# Substitutions in a minibinder against a Panicum GRF-type domain-containing protein

The target was a GRF-type domain-containing protein from Panicum, possibly represented here by a single domain.

Target sequence: MAESSSQGSRISVGSRGVRGLLRSRPPVPHREGPLAYEPTVVCVRNRKAPRWILWSDDNSGRRYYRCSRARTDGDCGFYVWYDPEHTTFMKNLLLDLRNAVWELRSKAEDMLS

Its site combined a helical surface, bearing both nonpolar and charged side chains, with neighbouring strands and loops rich in arginine. The binder was a 74-residue helical miniprotein.

Starting sequence: QDLYPDEYYRRFLSKLASASAEEWAKLISIIADFDADTIYEIYKLIKAANPELGDQFAYGLSGREEFILKALSN

Here is the predicted structure of the unmutated complex.
């Protein structure tokens, strides 16, 4: 199926395992909701497709459109990249950002300056 | 001072400091889709370590300054 979003990338496989919090919450992919973007892209069922940001090890920071009913019986299978493949520099930059944000939030809960 | 700063945090800042204008614009466009709280956390992270980069980050999000101002008011 639409492997480009890769289930492991949504944290489960990439859950470094060492931090219980790594699996609880991916970086939030949108400021007003995954449907707030313009212009509208529709799935094969003609519904506005939410746009997400993937945070997998291989595609961190890569945005994509997905069926609004993904992972349900109504899943039409729609999956289209918004971002082309990032350069190696950008992949590494975004991966470091993801990990830094996760680390910062973990530390903020333990001790704050 | 930090006794031992986060490795990912330092690596991110080092890469960001060497990023081209095109790479900055791409990063900003991706971060602009984040919610305001997350943008604020990233801004604080950058600003605390390198105020000039923090200002550059805030300038790059000038079309999104409403998010930054809302986050700072918290």

All structures and effects on binding were computed rather than measured, and may be mistaken. Each trial modified the template, meaning the best design up to that point, and was compared with it.

## Trial 1: K26L/D33E/L45M

K26L/D33E/L45M had a positive predicted effect and became the template. In binder helix 2, Leu26 kept the lysine's contact with target Met90 and added His86, a setting suited to a nonpolar side chain. Binder Glu33 retained the aspartate's salt bridges to target Arg51 and Arg63 and its backbone hydrogen bond with Arg31, while its longer chain reached Ile53. In helix 3, Met45 only grazed target Leu104, against which leucine had packed. The added helix 2 packing may explain the gain, although no substitution was tested alone.

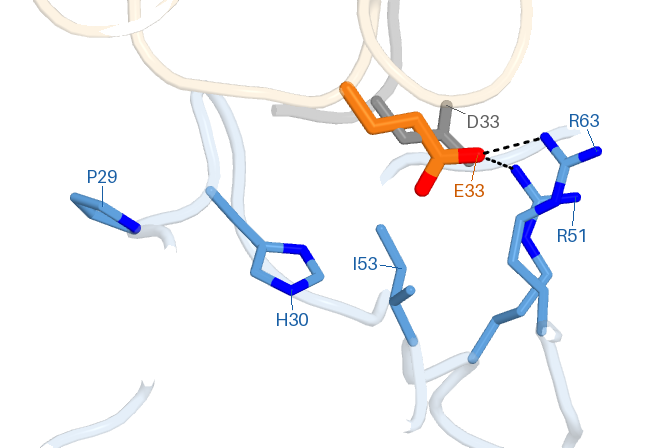
D33E is shown with the old side chain in gray, the new in orange, and target residues including Arg51, Ile53 and Arg63 in blue. In every panel, a dashed line is a polar contact in that particular model; the text goes by what most predictions agree on, which may be fewer bonds.

## Trial 2: Y4F/F12I/E23F

The predicted effect of Y4F/F12I/E23F was strongly negative. Binder loop residue 4 lost its contact with target Leu104. In helix 1, Ile12 still met target Asp96 and Leu97 but no longer reached Leu93 as the phenylalanine ring had. In helix 2, Phe23 added target Thr87 to the existing Phe89 and Met90 contacts. Thinner packing along the target helix was a plausible cause.

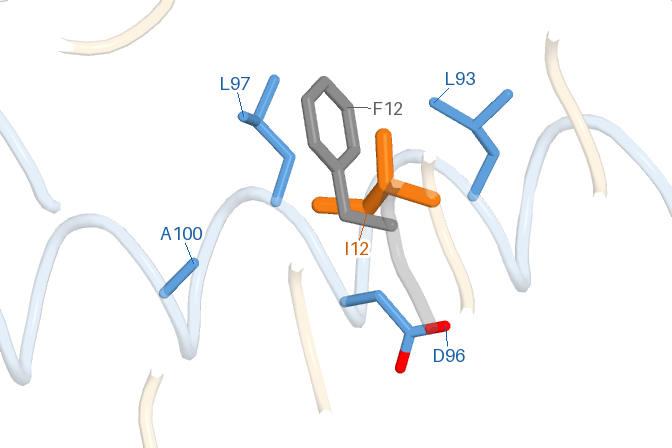
F12I is shown beside target Leu93, Asp96, Leu97 and Ala100.

## Trial 3: E23Y/L26Y

For E23Y/L26Y, the prediction was a large negative effect. Both binder tyrosines preserved the earlier packing and added hydrogen bonds, Tyr23 to target Thr87 and Tyr26 to target Asp83 and His86. Elsewhere, binder Asp6 lost its packing against target Glu103. These contacts did not readily explain the result.

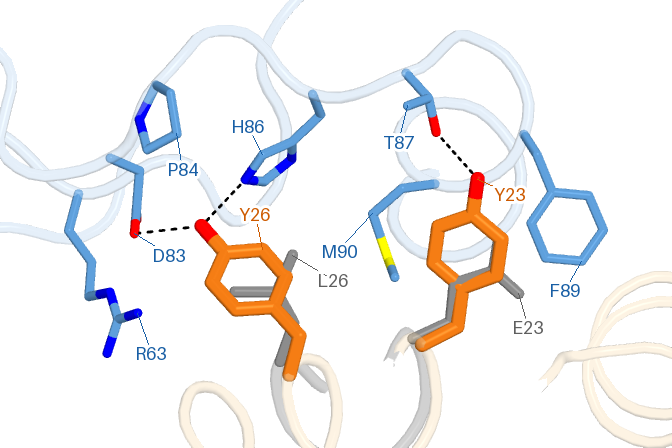
L26Y and E23Y are shown with target Asp83, His86, Thr87, Phe89 and Met90.

## Trial 4: R11K/L26M

R11K/L26M was predicted to be neutral, and the template was retained. In binder helix 1, Lys11 stayed against target Asp96 without the arginine's salt bridge. Met26 covered target His86 and Met90 as leucine had, suggesting that either nonpolar side chain could serve.

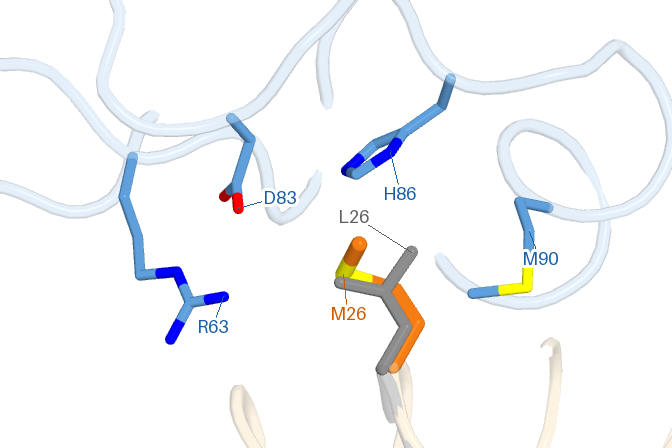
L26M is shown near target Arg63, Asp83, His86 and Met90.

## Trial 5: F12Y/L27D

A strongly negative predicted effect followed F12Y/L27D. In the template, binder Phe12 and Leu27 both rested on target Leu93. The variant could not be placed reliably on the target, so its contacts were unknown. Burying a hydroxyl and a carboxylate in this largely nonpolar patch would probably be costly, since both groups must shed water.

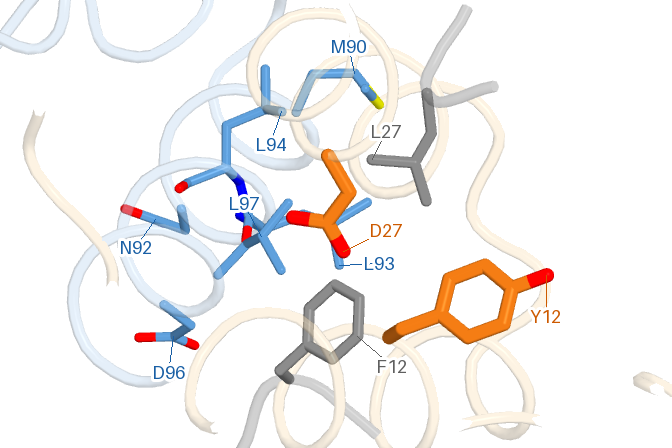
F12Y and L27D are overlaid on the template's pose, near target Met90, Leu93, Leu94 and Leu97.

## Trial 6: D6R/S29T/F34Y

With D6R/S29T/F34Y, the computed effect was strongly negative. Binder Arg6 removed the aspartate's like-charge pairing with target Glu103 but found no stable partner. In helix 2, Thr29 lost the serine's hydrogen bonds to target Arg63. In the following loop, Tyr34 lay on target Ile53 and Trp55, whereas phenylalanine had met Val28 and Trp55. Binder Leu26 also left target His86. The contributions could not be separated.

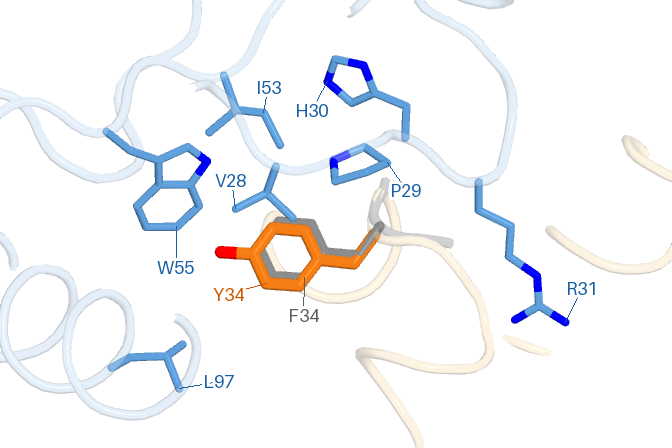
F34Y is shown among target Val28, Ile53, Trp55 and Leu97.

## Trial 7: L26F/I42P

L26F/I42P produced a large negative effect in the prediction. Binder Phe26 kept the leucine's contacts and added target Asp83. Pro42 lost the isoleucine's contact with target Leu97, as did binder Ile31. Proline lacks a backbone amide hydrogen and may have distorted helix 3, although Phe26 could also have contributed.

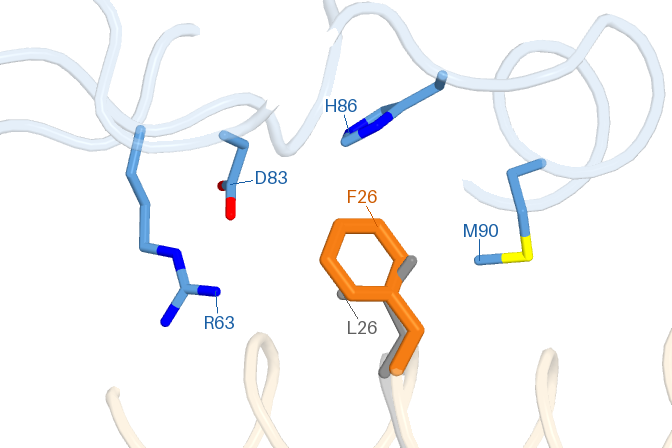
L26F is shown beside target Arg63, Asp83, His86 and Met90.

## Trial 8: L3I/L16I

The predicted effect of L3I/L16I was negligible, and neither substitution was kept. Binder loop residue 3 had no persistent target contact in either form. In helix 1, Ile16 packed against target Leu93, which leucine had only brushed. Losses elsewhere, including binder Phe12 against target Asp96, may have offset this.

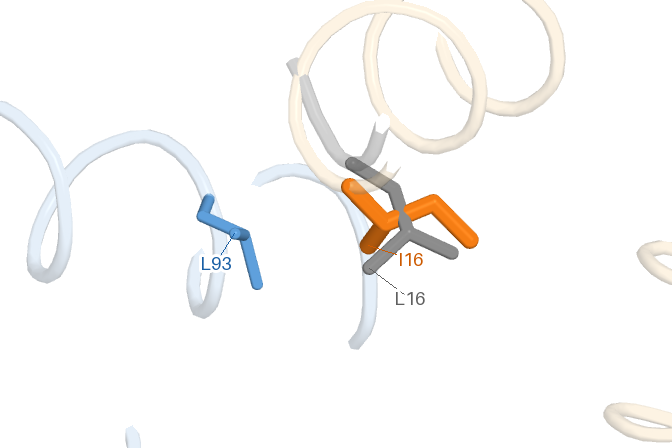
L16I is shown next to target Leu93.

## Trial 9: I30H/F34Y/D35Q

I30H/F34Y/D35Q gave a negative predicted effect. In binder helix 2, His30 kept the isoleucine's contact with target Leu94, met Arg63, and hydrogen-bonded to His86 and the Gly61 backbone. Tyr34 added target Ile53. In the same binder loop, Gln35 still touched target Pro29 but lost the backbone hydrogen bond to it. That loss, or the burial of polar groups at positions 30 and 34, may have outweighed the new bonds.

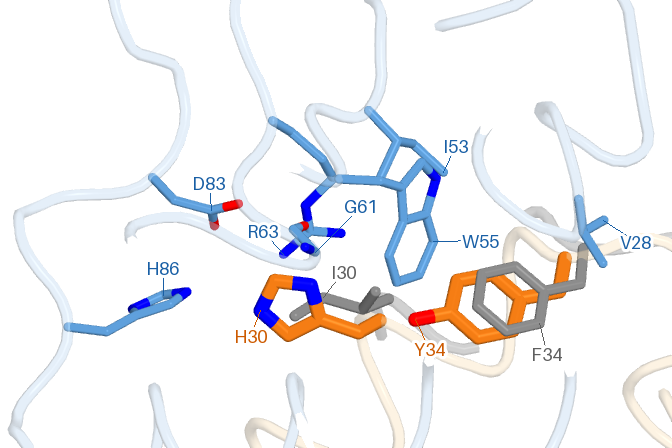
F34Y and I30H are shown with target Val28, Ile53, Trp55, Gly61, Arg63 and His86.

## Trial 10: Y8E/L16R/F34M

The modelled effect of Y8E/L16R/F34M was negative. In binder helix 1, Glu8 retained the tyrosine's packing against target Asn99 and Ala100, while Arg16, like leucine, only skimmed target Leu93. Met34 held target Trp55 but lost Val28, and binder Leu26 lost target His86. The lost packing or the new charge near Leu93 could have been responsible.

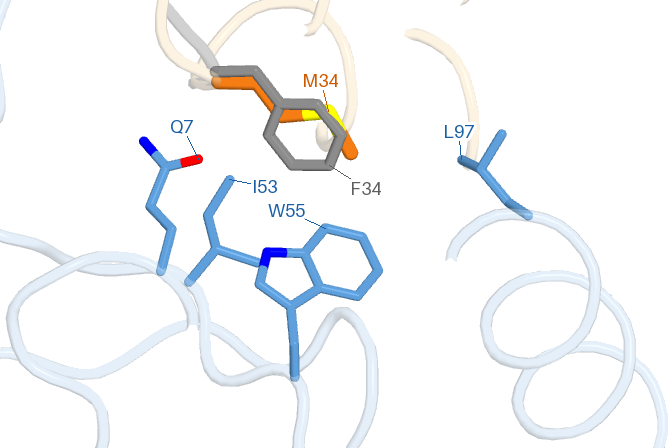
F34M is shown near target Ile53, Trp55 and Leu97, with the old binder overlaid on the new pose.

## Trial 11: P5M/R11K

P5M/R11K left the prediction essentially unchanged and was not adopted. Binder loop residue 5 gave up a marginal contact with target Lys107, and binder Thr38 lost its hydrogen bond to target Arg105. Lys11 again lacked the salt bridge to target Asp96, suggesting that this bridge was dispensable.

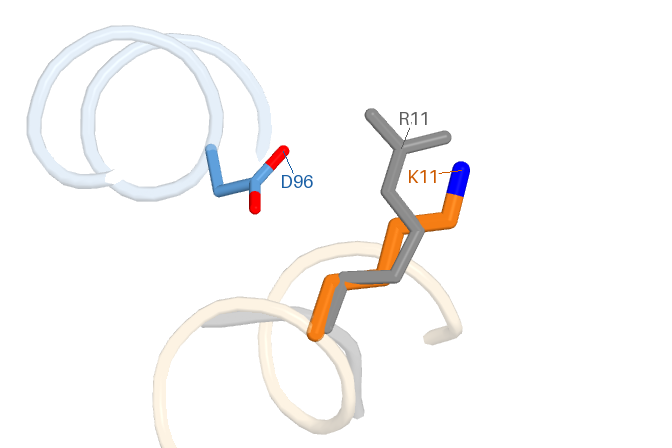
R11K is shown beside target Asp96.

## Trial 12: E23D/F34L

For E23D/F34L the predicted effect was positive, and this variant became the template. Binder Asp23 packed against target Phe89 and Met90 as glutamate had. Leu34 kept target Val28 but gave up Trp55. Meanwhile, binder Ile30 gained target Ile53 and Gly61, binder Glu41 formed a salt bridge with target Arg105, and binder Ile31 lost target Leu97. The smaller side chains may have let the binder settle more favorably, but neither could be credited alone.

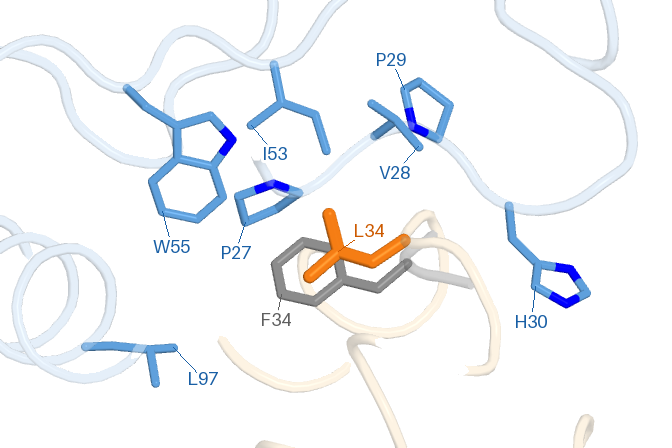
F34L is shown among target Val28, Pro29, Ile53 and Trp55.

## Trial 13: L3P/Y8D/S18K

L3P/Y8D/S18K had a neutral predicted effect and was not carried forward. Binder Pro3 lost a glancing contact with target Leu104, and Lys18 in helix 1 remained as peripheral to target Phe89 as serine had been. Asp8 preserved the packing against target Asn99 and Ala100, despite approaching the like-charged Asp96. An aromatic ring therefore seemed unnecessary at position 8.

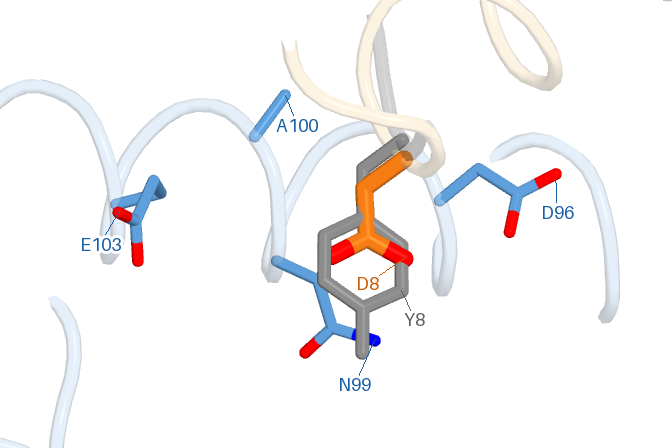
Y8D is shown with target Asp96, Asn99, Ala100 and Glu103.

## Trial 14: E33D/R64S

No appreciable effect was predicted for E33D/R64S, so the template stood. Binder Asp33 kept the salt bridges to target Arg51 and Arg63 and added one to Arg31. In a later binder loop, Ser64 removed a positive charge near target Arg31 and made no lasting contact. The apparently better charge pairing brought no gain, and either acid seemed adequate at position 33.

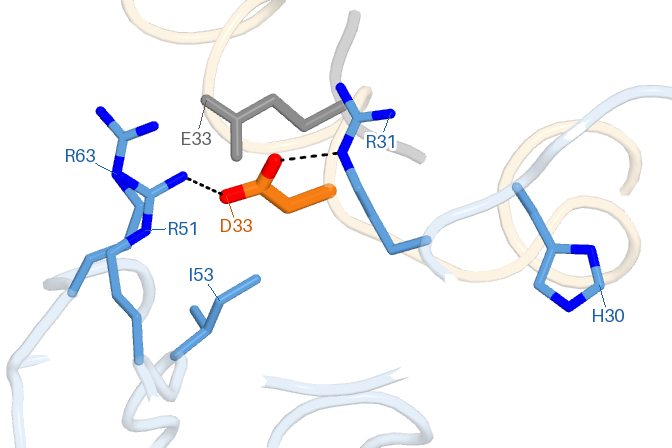
E33D is shown near target Arg31, Arg51, Ile53 and Arg63.

## Trial 15: S29N/I42M

S29N/I42M had a negative computed effect. Binder Asn29 still hydrogen-bonded to target Arg63, but the backbone bond was gone, while Met42 met target Leu97 as isoleucine had. Binder Met45 gained target Leu104, yet binder Leu26, Ile30 and Leu34 lost target His86, Leu94 and Val28, respectively. The penalty may thus have arisen indirectly, through looser packing along helix 2 and its loop.

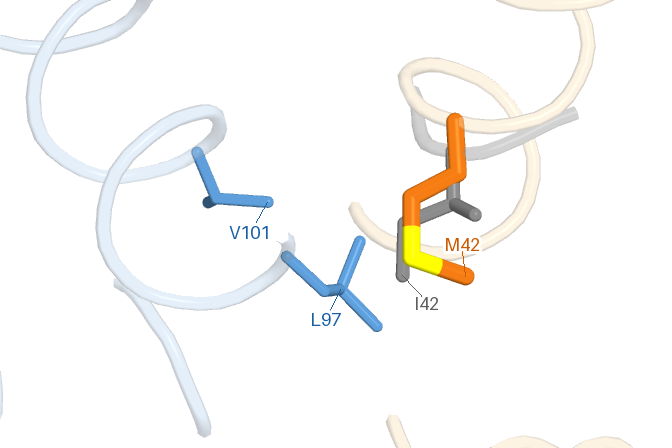
I42M is shown beside target Leu97 and Val101.

## Trial 16: D23N/S29A

The predicted effect of D23N/S29A was neutral, leaving the template in place. Binder Asn23 maintained the contacts with target Phe89 and Met90, whereas Ala29 lost the hydrogen bonds to target Arg63. The binder shifted, separating its Leu27 from target Leu93 and its Leu34 from target Val28. Lost Ser29 bonds alone were therefore unlikely to explain trials 6 and 15.

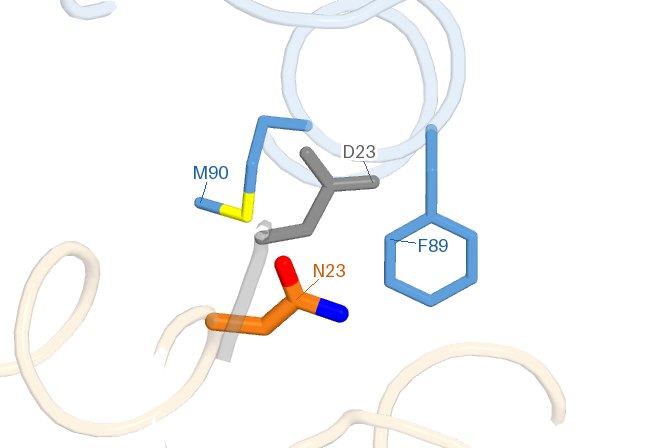
D23N is shown next to target Phe89 and Met90.

## The combined design: E23D/K26L/D33E/F34L/L45M

The best design came from trial 12 and included the substitutions of trial 1. Its predicted effect relative to the start was strongly positive, and its interface was modelled with confidence.

Final sequence: QDLYPDEYYRRFLSKLASASAEDWALLISIIAELDADTIYEIYKMIKAANPELGDQFAYGLSGREEFILKALSN

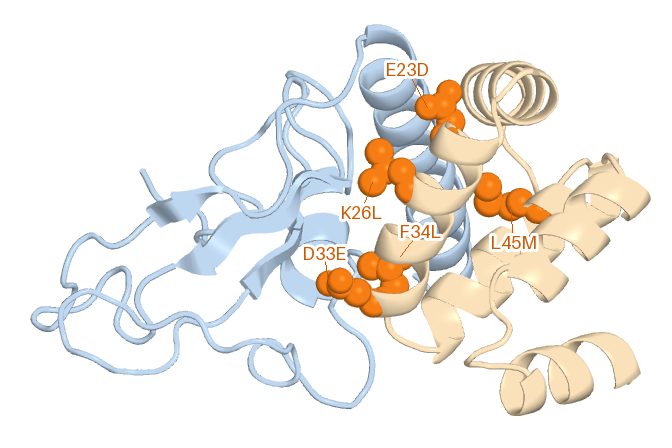
The final complex is shown with the target in pale blue, the binder in pale orange, and side chains differing from the start as orange spheres.

## What the predictions favored

The predictions favored nonpolar coverage of the target's helical surface, with binder Phe12, Leu27, Ile30 and Ile42 against target Leu93, Leu94 and Leu97, and leucine or methionine at binder position 26 against target His86 and Met90. Beside this patch, they favored an acid at position 33 for target Arg51 and Arg63, leucine at 34 near target Val28, and a compact aspartate or asparagine at 23. Binder positions 3, 5, 8, 11, 18 and 64 each tolerated a substitution.

The disfavored variants carried aromatic rings at 23 or 26, replacements of Phe12 or Ile42, polar residues at 27 or 30, or tyrosine or methionine at 34, although each was tested alongside other substitutions. Overall, the predictions favored preserving close nonpolar packing and the acid–arginine pairing over adding bulk or extra hydrogen bonds.